Interviewer: The target is an abnormal spindle-like microcephaly-associated protein ASH domain-containing protein from Comamonadaceae, possibly just one domain of it: MRCLLPSFRHCVALSALAVACDAHAQSQTYKLQLPLESDSDVVLQDIVVDAKQTRVTLAVKNTTDESFEACAQPTGSPDAFTLKDLGTGTVLPQLSIGGLSFCNVKMDVVKPGRNKLVKITFPPLPAGATRLQLGEANCQPKPDSDMDYWCFKNIVLPAR

The starting design is a 91-residue minibinder: SRRERRAQAEFDRIFREVFGVDPRTFSRFFRRNPEGRREGLREVLRLIQEADYSDEERNFLLRALKRVLRLARHKLKGASELIAELERLPR

The predicted pose of the binder on its target:
Amino acid sequence: MRCLLPSFRHCVALSALAVACDAHAQSQTYKLQLPLESDSDVVLQDIVVDAKQTRVTLAVKNTTDESFEACAQPTGSPDAFTLKDLGTGTVLPQLSIGGLSFCNVKMDVVKPGRNKLVKITFPPLPAGATRLQLGEANCQPKPDSDMDYWCFKNIVLPAR
Amino acid sequence: SRRERRAQAEFDRIFREVFGVDPRTFSRFFRRNPEGRREGLREVLRLIQEADYSDEERNFLLRALKRVLRLARHKLKGASELIAELERLPR
């Protein structure tokens, strides 16, 4: 809708209405900086929540003096991330992941002192969700796997 | 050097015998096939230790194995322990 704005003096009142019109695009950011229990170089940096999606950012750091290889499991893989609301038991599937090459394509090298930001999207959180679990393969790796599946077992979203 | 290229080729041969893949692709192979890979890495180690290599060649082969472990260390269970074990081996 086009706003028909009169003079500058009338724009003060219409500016309040325009601010209200823009408020519908709000998102909420949780800056958690939660290290992975099994590897403190993997950090859950933030979660951004709005009505359309939930976006998680992981920082995959290398604080050692040696390179390592990393990749992302593509959406639809059984090893992809899930985001679980621990309050309701709702399990949200990975919708997208970026910041690393896919494991079926190539490995990325993370050199000493460098990091990669991995961004993962999920459907919107259930209303009132405050306790989450984020992990590869829904934090349930096969018993005979030698892979260390990343699992943030108890994510607490601060009350607003 | 020629000696290093020969030792690398020998490591690649041992590694392919155990895993069927080039050691440089191990991290990607492992993520697709994660079952029993620690056992395979210990088999590579056993083959390096039990064969009649010179000390120089054996040390190169052990360093090559450590490189594979280091590149995969954040996703391979027990990688840090095996690396530490290799660091303690006599020269």

Where do they meet?

Designer: On an acidic surface of strands and loops. The binder's helix 2 lies against target E69, M107 and M147, and the loop leading into helix 3 cradles target D146. Helix 4 meets target E66 to E69, and the loop after it follows target S145 to W150. These structures and binding effects may be plausible, but all are computed rather than measured.

Interviewer: What does P34N do, in the binder's loop after helix 2?

Designer: The predicted effect is strongly negative. Proline rests against target M147 and shares a backbone hydrogen bond with target D146, whereas the mutant has no reliable docked arrangement. The ring probably holds this loop in shape.

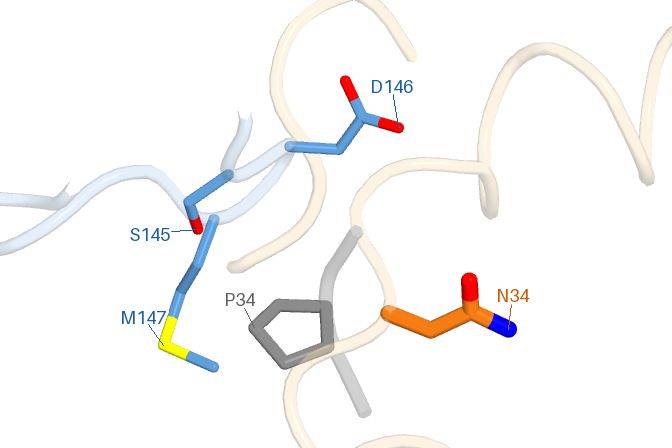
P34N laid onto the earlier pose near target S145, D146 and M147, with the old side chain gray, the new one orange and target residues blue. In every panel, a dashed line is a polar contact in that particular model; the text follows the consensus of the predictions, so the two can differ.

Interviewer: And P34D?

Designer: It scores far below the parent sequence, meaning the best design so far, and cannot be placed with confidence. Besides removing the ring, it would put negative charge beside target D146. Proline stays.

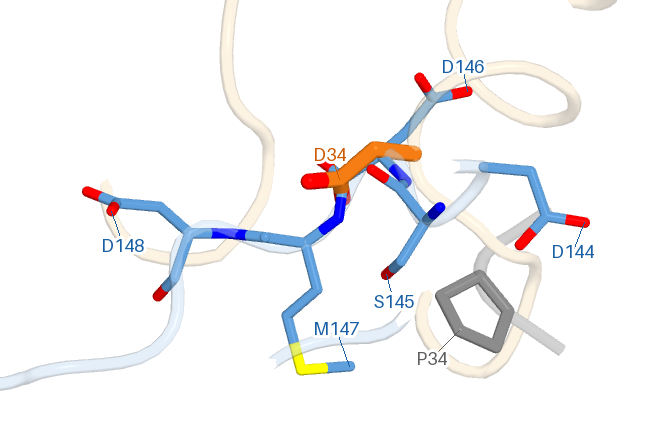
P34D laid onto the earlier pose, with target D144 through D148.

Interviewer: What about R37I, at the start of helix 3?

Designer: This mutant is expected to be a much stronger binder. Arginine offers only a backbone hydrogen bond to target D146; isoleucine keeps it and also nestles against that residue. A close fit seems to matter more here than positive charge. R37I joins the parent sequence.

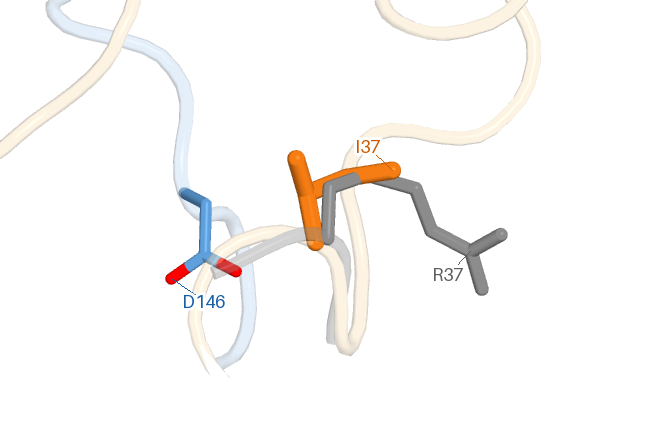
R37I beside target D146.

Interviewer: How does K77L fare, in the loop after helix 4?

Designer: It is predicted to destabilize the complex severely. Lysine lies along target D146 to D148 and hydrogen bonds to the backbones of target S145 and D146. With leucine, no dependable pose emerges. Perhaps a shorter, branched side chain cannot follow that path.

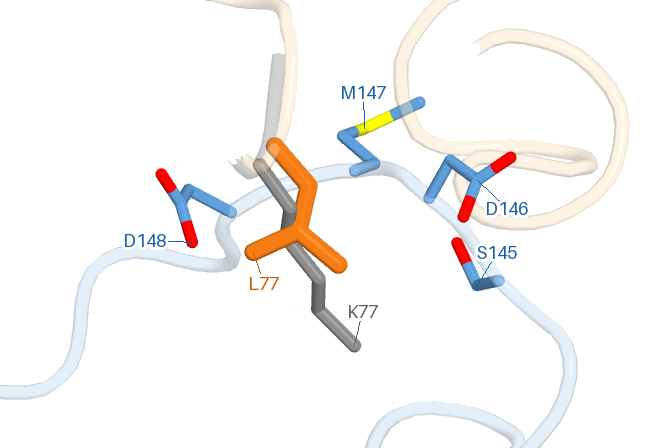
K77L laid onto the earlier pose, with target S145 through D148.

Interviewer: Suppose P34L, G36F and L61A come together.

Designer: The mutant scores far below the parent sequence, and its placement is uncertain. It loses the proline, adds bulk where glycine only grazes target D144 and D146, and shrinks a helix 4 leucine with no lasting target contact. The proline is a suspect, given the earlier edits there, but any of the three could contribute.

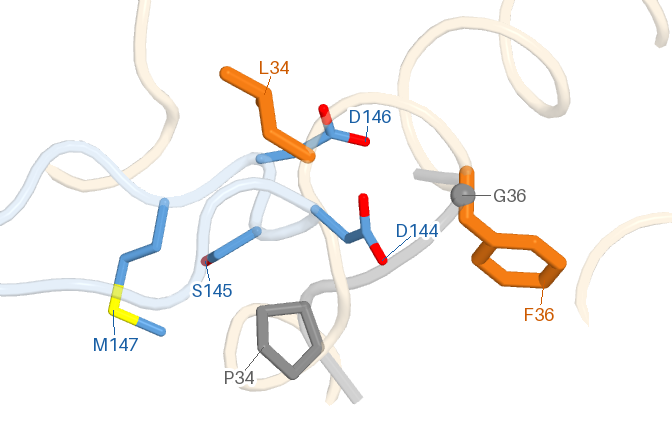
P34L and G36F laid onto the earlier pose, with target D144 through M147.

Interviewer: And R28E, F30R and L71K?

Designer: A much weaker binder is expected, with no convincing docking. In the parent sequence, R28 touches target M107, F30 covers target D146 and M147, and L71 lies along target S67 to E69. Charging two hydrophobic contact residues may be costly, as may adding glutamate near an acidic target, but these effects cannot be separated.

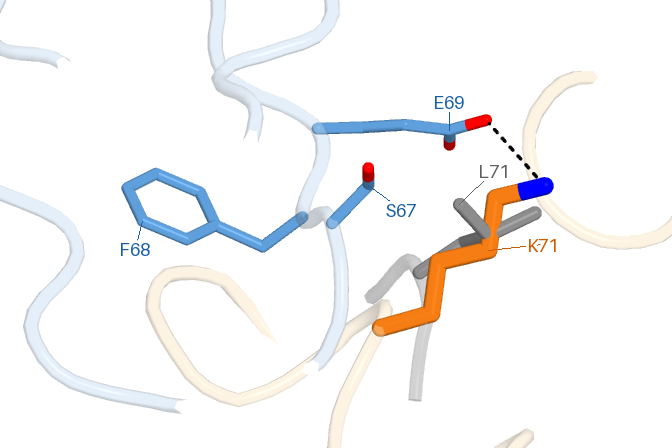
L71K with target S67, F68 and E69.

Interviewer: What happens with S27L, I37V and R38H?

Designer: The predicted effect is negative. Leucine still touches target E69 and M107 but lacks serine's hydrogen bond to E69. Histidine gives up the salt bridge to target D146, and binder R31 loses contact with target M107. Valine preserves isoleucine's contacts. The missing hydroxyl may matter, though this mutant does not isolate it.

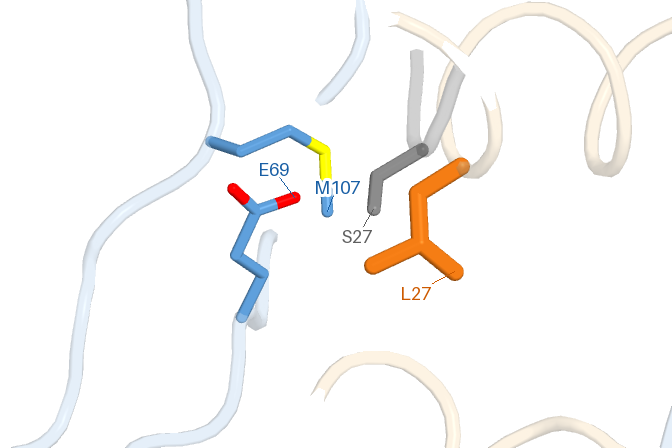
S27L with target E69 and M107.

Interviewer: How about R31F, R70Y and K77M?

Designer: That scores level with the parent sequence, which stays. Phenylalanine covers the same sulfur-rich patch as arginine: target C71, C103, M107 and M147. Tyrosine touches target E66 without the salt bridge. Methionine keeps its backbone bond and contact with target D146 but loses lysine's other partners. Being unbranched, it may fit where leucine does not, although the accompanying edits could mask a cost.

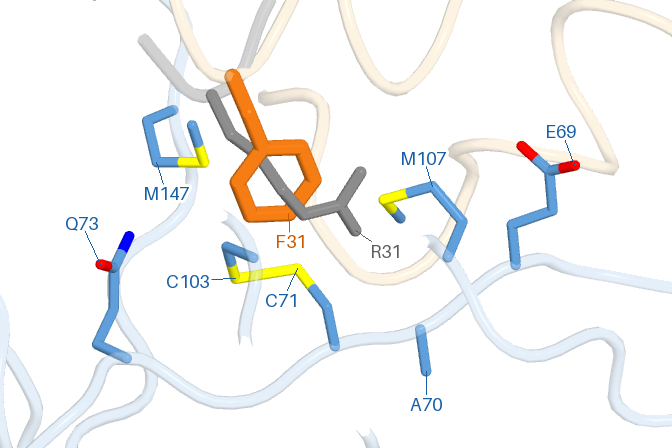
R31F with target residues including C71, C103, M107 and M147.

Interviewer: What does R28P do in helix 2?

Designer: The predicted effect is neutral, so it is not kept. Proline meets target M107 as arginine does, suggesting that this contact needs no charge.

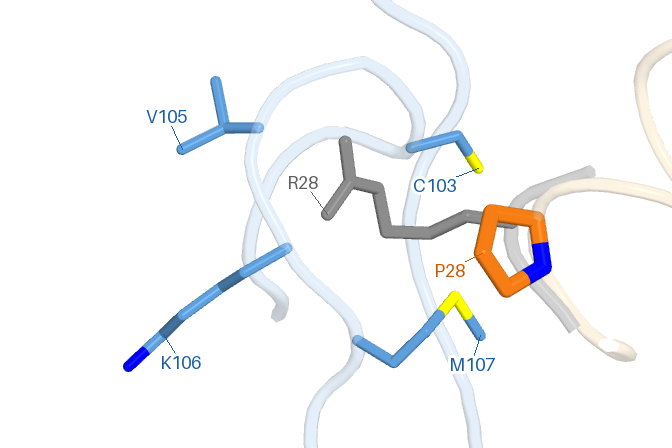
R28P with target C103, V105, K106 and M107.

Interviewer: And I37V alone?

Designer: Binding is expected to be about the same. Valine retains the backbone bond and close fit to target D146, while binder P34 gains contact with target S145. Either branched side chain appears suitable, which points toward the other edits in the earlier mutant containing I37V. Isoleucine stays.

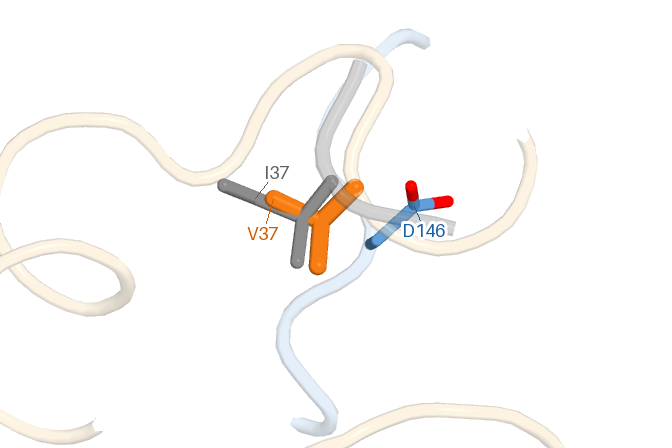
I37V beside target D146.

Interviewer: What about E35D, in the neighboring loop?

Designer: It is predicted neither to stabilize nor to destabilize the complex. Glutamate leans on target D144, while the shorter aspartate only brushes target D144 to D146. That contact between acids probably contributes little, and the parent sequence stands.

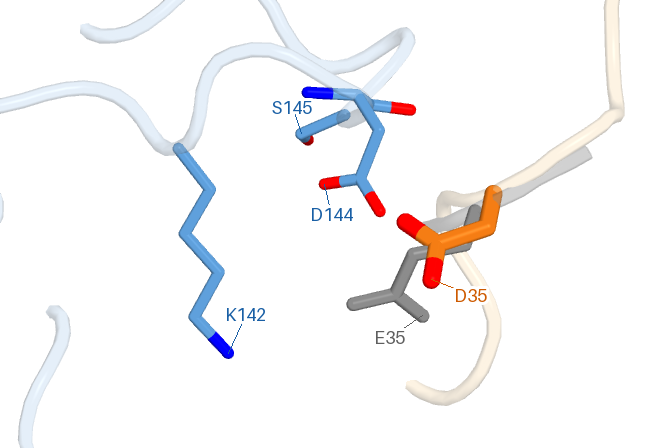
E35D with target K142, D144 and S145.

Interviewer: Take R28M, F30I and K77R together.

Designer: They are predicted to destabilize the complex. Methionine keeps contact with target M107, but isoleucine no longer reaches target D146. Arginine gains a salt bridge to that aspartate, yet both it and binder P34 lose target M147. Binder K75 gains target M107 as binder R31 loses it, and binder H74 loses its backbone bond to target W150. I infer a looser overall fit that the new salt bridge cannot offset.

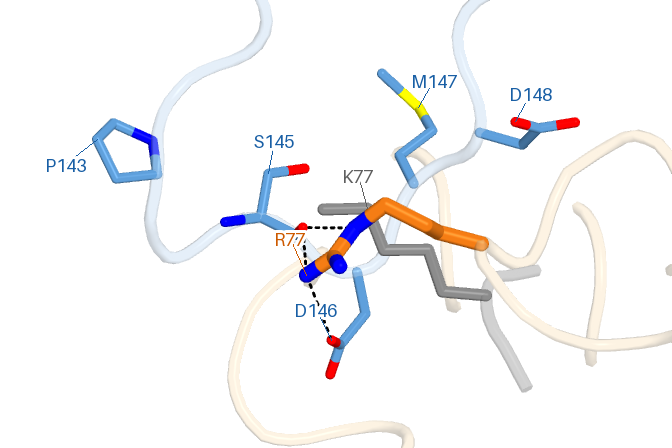
K77R with target P143 and S145 through D148.

Interviewer: What does R38Y do in helix 3?

Designer: It scores about even with the parent sequence and is not adopted. The backbone bond to target D146 survives, but the side-chain contact and salt bridge go. Binder R28 gains a hydrogen bond to target N104's backbone, so the salt bridge is either dispensable or compensated.

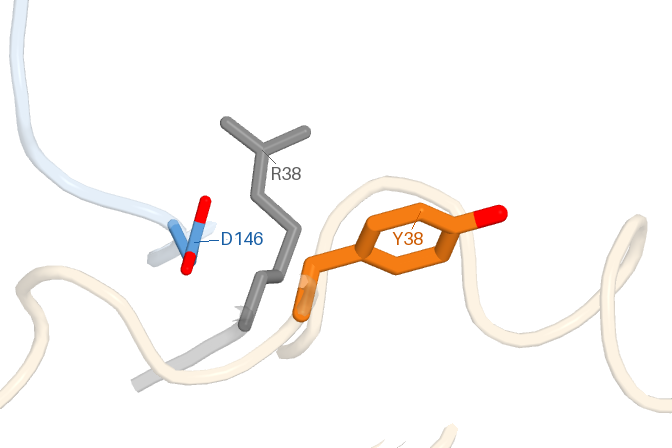
R38Y beside target D146.

Interviewer: And L76Y, in the loop after helix 4?

Designer: Little change is predicted, so leucine stays. It only skims target D146 and D148, whereas tyrosine settles against D146. However, binder R38 loses its salt bridge and packing there, binder E39 approaches that like charge, and binder R31 loses target M147. Gains and losses may cancel.

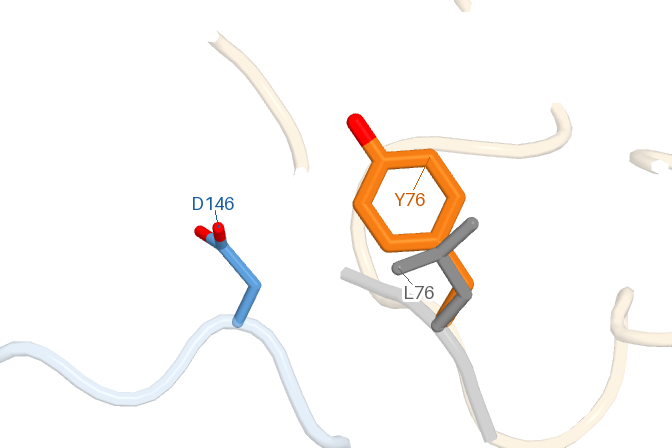
L76Y beside target D146.

Interviewer: What comes of R28K, R32Q and R58Y?

Designer: The predicted effect is positive, and all three enter the parent sequence. Lysine keeps contact with target M107 and adds a hydrogen bond to target V105's backbone, while binder R31 gains one to target E69's backbone. Glutamine lightly touches target C103 and N104, where arginine had no stable contact. Binder position 58, in helix 4, has none before or after. Better anchoring of helix 2 is plausible, but no single edit earns the credit.

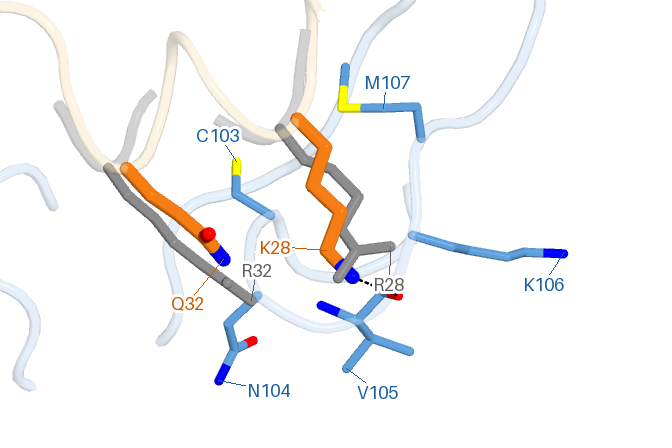
R28K and R32Q with target C103 through M107.

Interviewer: What about A72N, in helix 4?

Designer: This mutant is expected to be a stronger binder, and the edit is kept. Neither alanine nor asparagine makes a persistent target contact, so the contacts do not explain the gain.

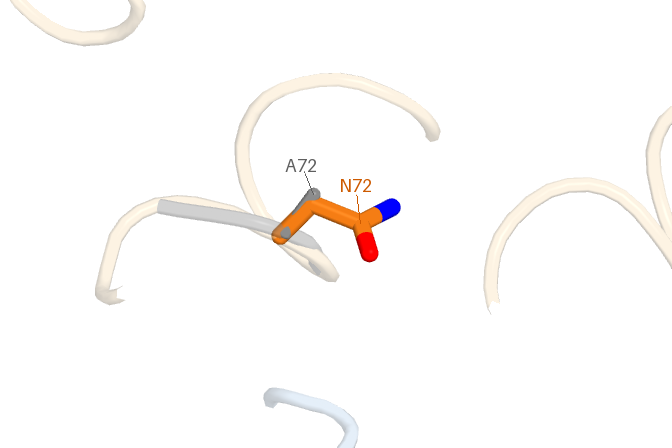
A72N, with no target residue close enough to be drawn.

Interviewer: Which design ranks highest overall?

Designer: The one carrying R28K, R32Q, R37I, R58Y and A72N. It scores far above the start and has a confidently predicted interface: SRRERRAQAEFDRIFREVFGVDPRTFSKFFRQNPEGIREGLREVLRLIQEADYSDEEYNFLLRALKRVLRLNRHKLKGASELIAELERLPR

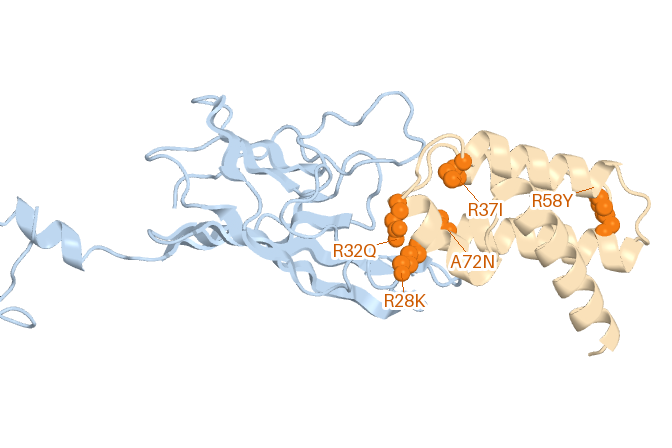
The final complex, with the target pale blue, the binder pale orange and side chains that differ from the start as orange spheres.

Interviewer: So what does this target want from a binder?

Designer: The predictions favor a close fit around target D146 and M147, secured by backbone hydrogen bonds. On the binder, that means proline at 34, isoleucine or valine at 37, and a long, unbranched residue at 77, with lysine best supported. Combined edits suggest keeping serine at 27 for target E69, phenylalanine at 30, leucine at 71 and a large side chain at 31. K28, Q32 and Y58 are favored as a group, and N72 individually.

Binder R73, H74 and K75 also carry the modelled interface, reaching target T64, D39 and E136 respectively, though no edit tests them. Binder positions 28, 35 and 38 tolerate some change. The predictions disfavor replacing the proline at 34, putting leucine at 77 and, less certainly, charging the hydrophobic contacts. Acidic as this site is, shape appears to count for more than extra salt bridges.